# Substitutions in a minibinder modelled against FliS

FliS is a bacterial secretion chaperone for flagellin. The site considered here spans several of its helices and a connecting loop, combining hydrophobic surface, exposed backbone and charged side chains.

Target sequence: MTTMENYAEISKQEKKMENKTVLVKETITDGELTKHEIISRMFNGLVKEIEQLKQILFKDLAVTTESKEIAEKISKIAFTLQTCLDLKSGGQIAENLNWLYRHIRYMSKRIQDNDDMNYVQPAFKIASGLRDTWDAMPEKDKNN

Starting 86-residue minibinder: MINLFGDFLGKAINVELMKLVLKYLDALPEDKIKELQDERDKFFEYIDSLDEEERKKELIKFNKKSRKKLEKIVKEVKEEIEEEEN

Here is the predicted structure of the unmutated complex.
């Protein structure tokens, strides 16, 4: 392999990793993580995805193709997380998460339809609050 | 509410499925995932007119079915990727 071929292969791998969803990067693991750690990484990744959307919208002060693509990705993430809920066993927390994910998908739909961006900051604040609440819990209470 | 949050959150999330879906998220067929998203959106429009008790029952049934469909898609993607790597 020549030096130029090595650079091209490294660059291709970097672009592939660059294109991965932020949430996927946060939750990729080969090792054993506790439920607390996996959920913490999921919330952190979701917050980062919404933050990325927020930053682009603030920079552009308009809905663009880039923000629509990120919103579509966020909608897919929220859909999959919603589908992973156990609404029967999870009680009020599962119901609250279900409505949070529905709210996030509504926010994303407003962006995708070029309607408005008014729901982005509320979605960010709610997701950030859940992450902070989850991360602040004592380790013992989180592992049950 | 906060003290119960950790206990119920652990029960509220199917973590094993979540890990699997997130690992292959970028490889999921967009047309199939979009179809499931649209199905859920139409379902939510339907249940918005129901009273709270009936809505909860319908949500539980729908989400279980949707979860099985998503799980099947993800497992097929996982198998395809593992075959290509071998």

The structures and binding outcomes are predictions, with no experimental measurements behind them. Each variant is built on and compared with the working design, the best so far. Substitutions always refer to the binder and come in pairs, so individual effects can only be inferred.

## The hydrophobic patch and helix 4

In L9F/R55I, the original Leu9 of helix 1 lies against target Ile39, Phe43, Ile93, Leu97 and Trp134, and Arg55 of helix 4 against target Trp99. The pair renders the binder neither more nor less potent in prediction and is not kept. Phe9 retains target Ile39, Ile93 and Trp134, while Ile55 makes no stable contact. The patch appears to tolerate another large hydrophobic residue.

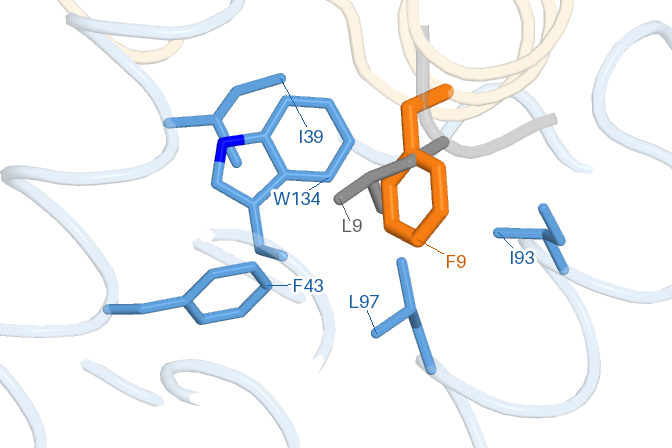
L9F with target Ile39, Ile93 and Trp134; close-ups show the old side chain in gray, the new in orange and target residues in blue. Here and below, any dashes link polar atoms that lie close in one sampled model; the description keeps to bonds found in a majority of the models.

K56L/L70E alters helix 4, where Lys56 forms a salt bridge with target Glu95 and Leu70 covers target Thr80 and Thr83. Checked in silico, it looks like a severe downgrade. No reliable binding geometry emerges; the cost of burying a carboxylate against the threonines is one plausible cause.

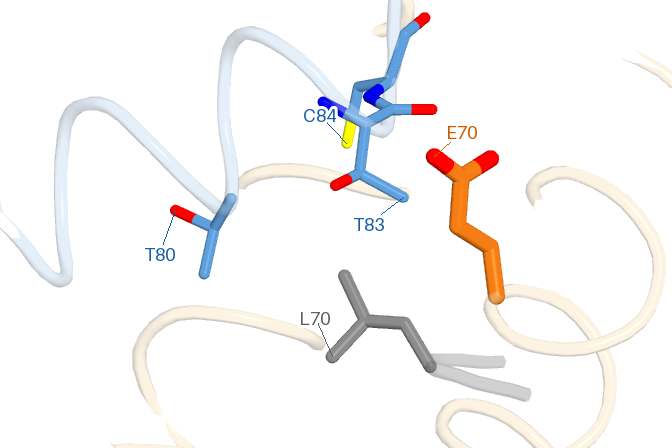
L70E superposed on the working design, with target Thr80, Thr83 and Cys84.

L9E/A12T replaces Leu9 in the hydrophobic patch and loop residue Ala12, which touches target Ala94 and hydrogen-bonds to target Asp86, backbone to backbone. As a result, predicted affinity decreases. The binder shifts, and although Thr12 keeps the backbone bond, Glu9 leaves the patch and only grazes target Asn144. A charge probably suits this nonpolar surface poorly.

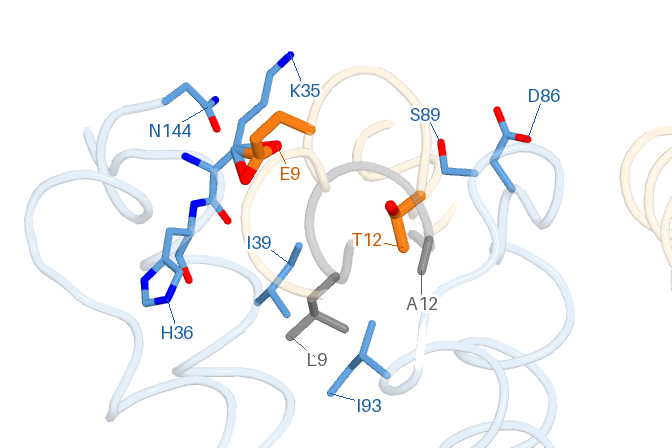
L9E/A12T with target Ile39, Asp86, Ile93 and Asn144.

## The central helices and the binder loop

L22G/L70I changes Leu22 of helix 2, which contacts target Leu23 and Thr27, and Leu70, over target Thr80 and Thr83. Introduced into the binder, it gives a computed affinity that is roughly conserved, and it is not adopted. Gly22 makes only glancing contact, while Ile70 still meets target Thr83. The Leu22 side chain seems dispensable, and isoleucine an adequate nonpolar replacement at 70.

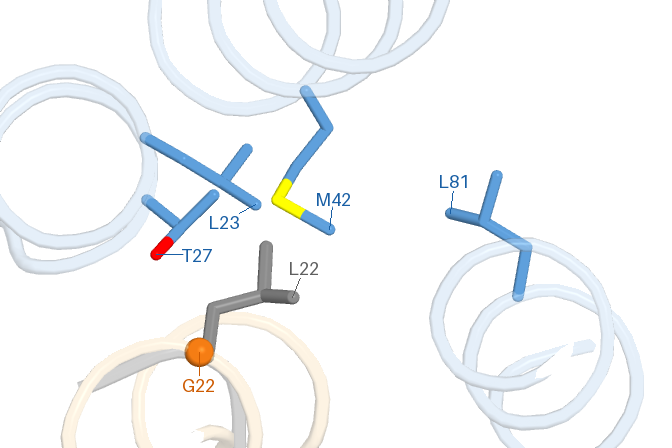
L22G with target Leu23, Thr27, Met42 and Leu81.

V15Q/F44Y replaces Val15 of helix 2, set against target Lys35, Ile38 and Ile39, and Phe44 of helix 3, against target Gln82 and Arg102. It renders the modelled binder far less potent. The complex is too uncertain to assign contacts, but both substitutions add polar groups where nonpolar packing may be needed.

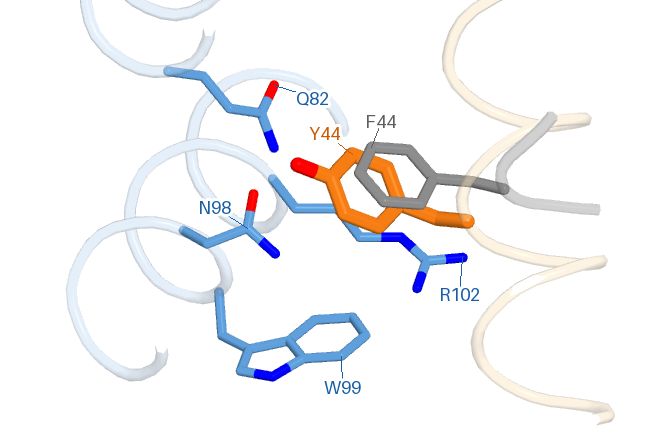
F44Y superposed on the working design, with target Gln82, Asn98, Trp99 and Arg102.

L22I/N63Y changes Leu22, beside target Leu23 and Thr27, and Asn63 of helix 4, which touches target Leu87 and hydrogen-bonds to the backbone of target Gln82 and Leu85. In silico, this looks like a downgrade. Ile22 adds contact with target Leu81, while Tyr63 keeps target Leu87 and exchanges the backbone bonds for hydrogen bonds to target Gln82 and Asn98. These contacts do not explain the decline, though the rigid ring may fit awkwardly.

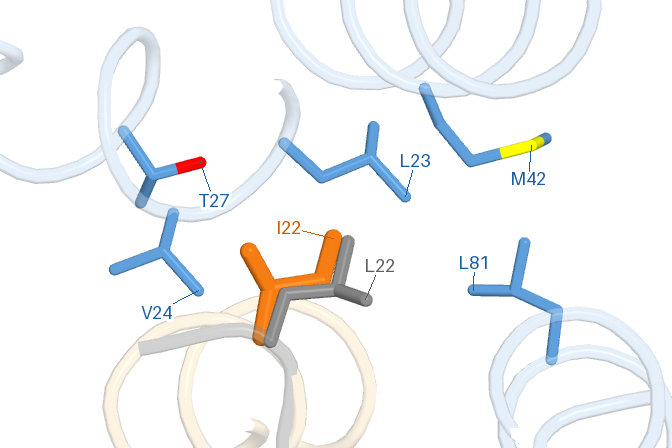
L22I with target Leu23, Thr27 and Leu81.

A12Y/N14F alters the binder loop, where Ala12 and Asn14 pair their backbones with target Asp86 and Cys84, respectively. As a result, expected affinity falls sharply. The binder cannot be placed reliably, perhaps because aromatic bulk prevents the close approach that backbone pairing requires.

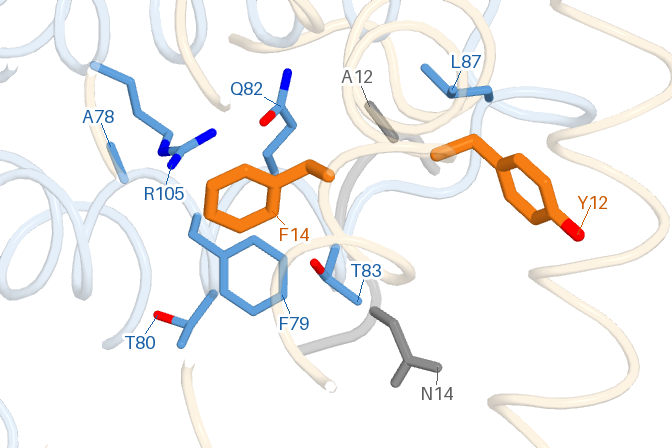
A12Y/N14F superposed on the working design, with target Phe79, Gln82, Thr83 and Leu87.

A12S/K23Q replaces Ala12, next to target Asp86 and Ala94, and Lys23 of helix 2, which brushes target Val24. Predicted affinity is essentially conserved, and the working design stands. Ser12 keeps the backbone pairing and adds hydrogen bonds to the backbone of target Ser89 and Gly90; Gln23 skims target Thr27. The new bonds may merely repay the cost of removing water from the hydroxyl.

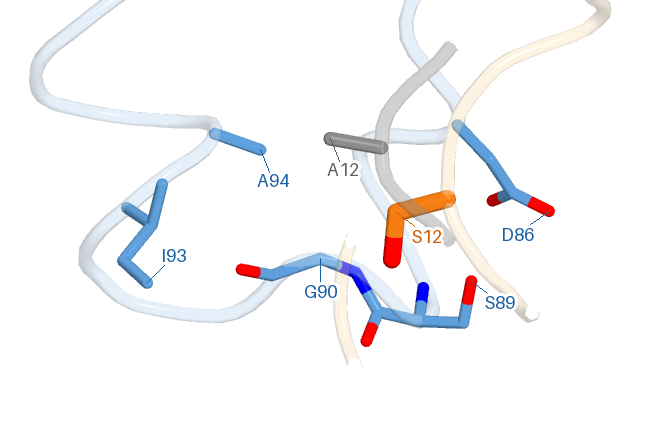
A12S with target Asp86, Ser89 and Gly90.

M18Q/L70D removes Met18 of helix 2, nestled among target Met42, Leu81 and Cys84, and Leu70 from target Thr80 and Thr83. It is predicted to render the binder much less potent. No dependable arrangement is found. Position 70 again receives an acid, although lost hydrophobic packing at 18 could equally be responsible.

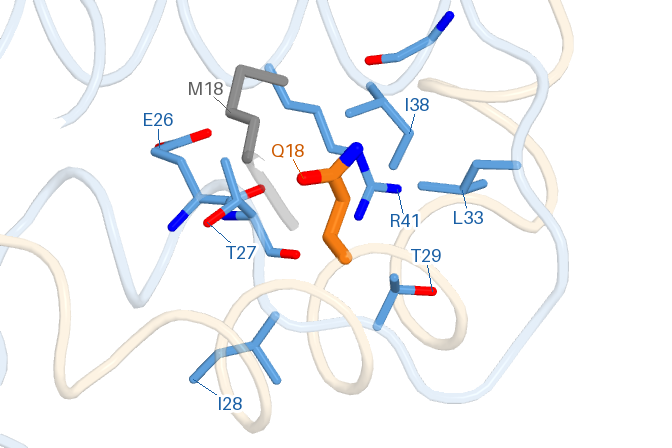
M18Q superposed on the working design, with target Thr27, Leu33, Ile38 and Arg41.

F8H/L22Q changes Phe8 of helix 1, resting on target Ile93, and Leu22, on target Leu23 and Thr27. Checked computationally, it looks like a major downgrade, with no trustworthy contacts to inspect. Because position 22 tolerates glycine, suspicion falls on the more polar ring at 8, but a penalty from glutamine is not excluded.

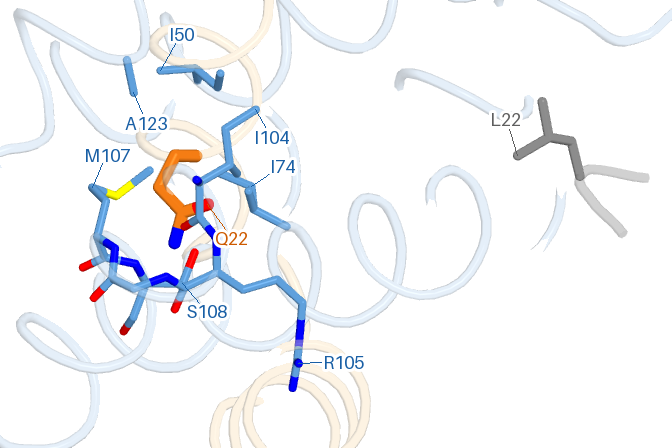
L22Q superposed on the working design, with target Ile74, Ile104 and Arg105.

## Around the target loop

N3M/N63M replaces Asn3 of helix 1, which has no persistent target contact, and Asn63, bonded to the backbone of target Gln82 and Leu85. As a result, computed affinity increases, and this variant becomes the working design. Met3 remains unengaged, while Met63 lies against target Gln82 and Leu87. Binder Asp38 gains a salt bridge to target Arg105, and binder Arg40 gains hydrogen bonds to target Gln82 and the Phe79 backbone. Flexible nonpolar packing at 63 is the likelier contributor, though it is not tested alone.

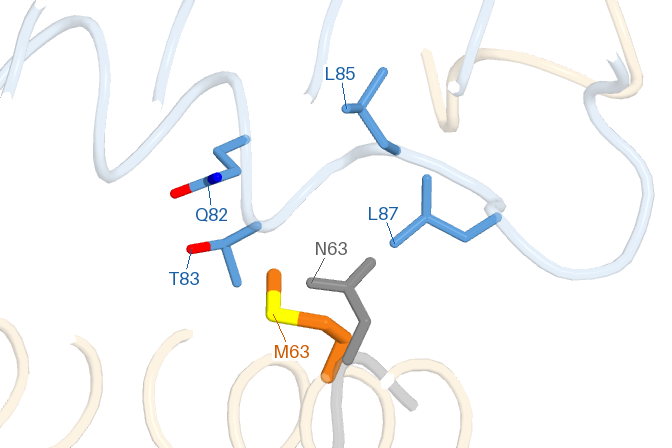
N63M with target Gln82, Thr83, Leu85 and Leu87.

G10K/K56N changes loop residue Gly10, which scarcely reaches target Lys35, and Lys56, the partner of target Glu95. It gives a modelled affinity that is about conserved and is not carried forward. Lys10 meets target Trp134 and Asn144 and hydrogen-bonds to the backbone of target Asp141, while Asn56 loses the salt bridge. The effects may cancel, or both may be small.

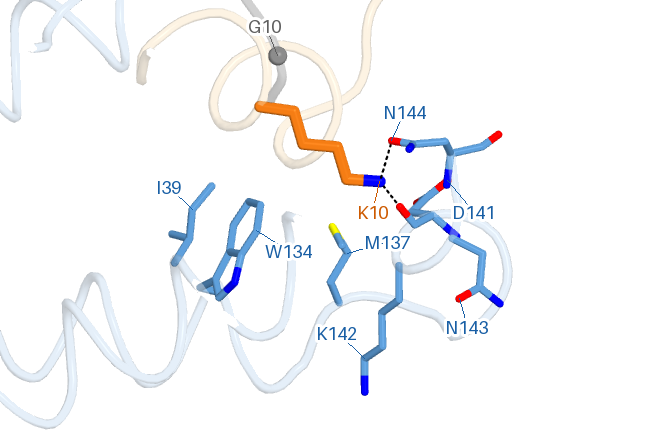
G10K with target Trp134, Asp141 and Asn144.

I2S/M63I replaces Ile2 of helix 1, now without a lasting target contact, and Met63, against target Gln82 and Leu87. The pair renders the binder less potent in prediction. Ser2 is also unengaged, and Ile63 keeps target Leu87 but trades target Gln82 for Thr83. Hydrogen bonds from binder Leu25 to target Lys76 and binder Arg40 to target Phe79 disappear. Branched isoleucine may lack the reach and flexibility of methionine.

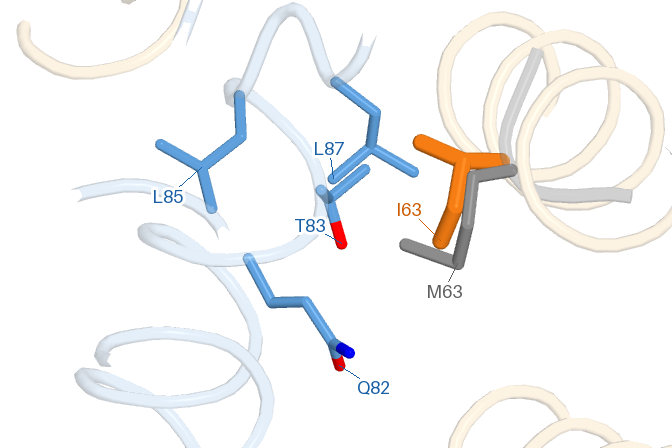
M63I with target Gln82, Thr83, Leu85 and Leu87.

A12G/K19R changes Ala12, paired with target Asp86 and now touching target Gly90, and Lys19 of helix 2, against target Ile38. In silico, it looks like an upgrade and becomes the working design. Gly12 preserves the backbone bond, while Arg19 keeps target Ile38 and hydrogen-bonds to the backbone of target Leu33. The binder shifts, bringing its Leu4 onto target Ile93 and its Phe8 onto target Ala94 and Leu97, while its Ile13 and Val15 lose some packing. A more pliable loop, the new bond or both may account for the gain.

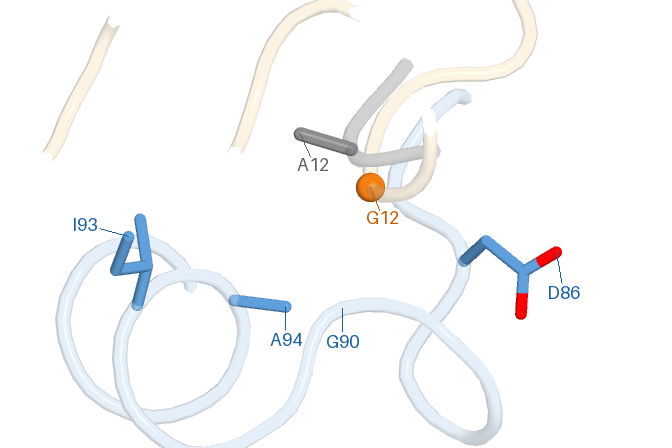
A12G with target Asp86, Gly90, Ile93 and Ala94.

## Nonpolar contacts across the interface

F5A/L59V shortens Phe5 of helix 1, which covers target Thr133, Trp134 and Met137, and Leu59 of helix 4, which meets target Leu87. As a result, predicted affinity decreases. Ala5 only grazes target Trp134, and Val59 hardly reaches target Leu87 and Asn98, suggesting that too little nonpolar surface is buried.

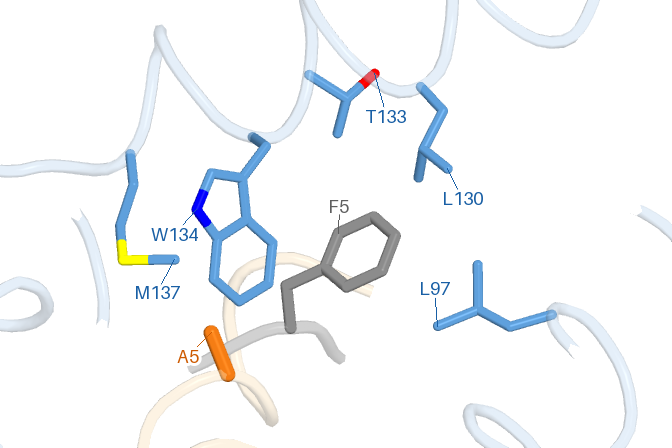
F5A with target Thr133, Trp134 and Met137.

I13M/F44M replaces loop residue Ile13, against target Ile39, and Phe44, against target Gln82 and Arg102. Introduced into the binder, it gives a computed affinity that is severely compromised. No credible placement remains. Since methionine is also hydrophobic, shape probably matters at one or both positions.

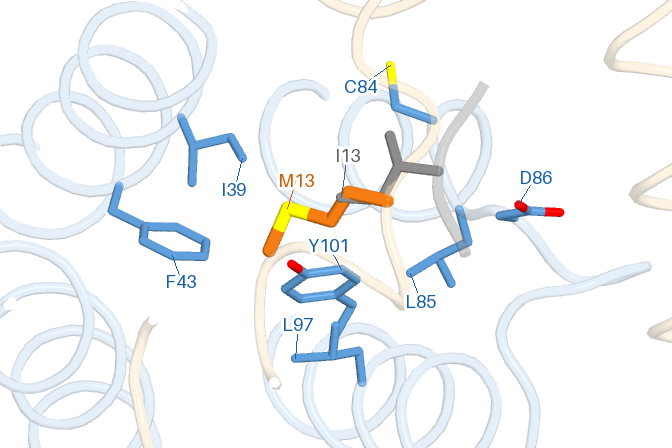
I13M superposed on the working design, with target Ile39, Phe43, Leu85 and Leu97.

## The interface as a whole

The best design overall carries N3M/A12G/K19R/N63M. Its interface is confidently modelled, and it is predicted to bind better than the starting design.

Final sequence: MIMLFGDFLGKGINVELMRLVLKYLDALPEDKIKELQDERDKFFEYIDSLDEEERKKELIKFMKKSRKKLEKIVKEVKEEIEEEEN

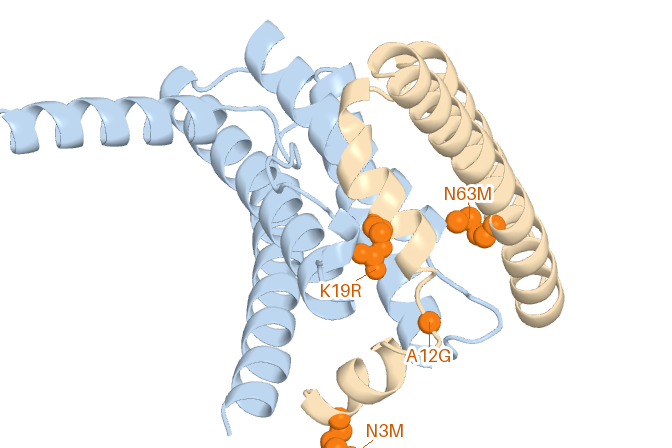
The final complex, with FliS in pale blue, the binder in pale orange and side chains that differ from the start as orange spheres.

The predictions favor large hydrophobic residues at binder positions 5, 8 and 9, covering target Ile93, Leu97, Trp134 and Met137. They also favor a small residue at 12, in a loop whose backbone pairs with target Cys84 and Asp86; glycine does best, accompanied by arginine at 19. Against target Gln82 and Leu87, the design with flexible methionine at 63 fares better than those with asparagine, tyrosine or isoleucine. Position 70 accepts leucine or isoleucine over target Thr83.

Binder Ile13, Val15, Met18 and Phe44 appear worth preserving, although paired substitutions leave their separate roles unresolved. Binder Gln37, Arg40, Asp41 and Asp48, never varied, supply polar contacts that include target Gln82, Arg102 and Arg105. The side chains at binder positions 22, 55 and 56 seem less essential. The predictions argue against acids at 9 or 70, aromatic bulk in the backbone-paired loop, and trimming or adding polarity to the main nonpolar contacts. Extra hydrogen bonds alone do not ensure better predicted binding.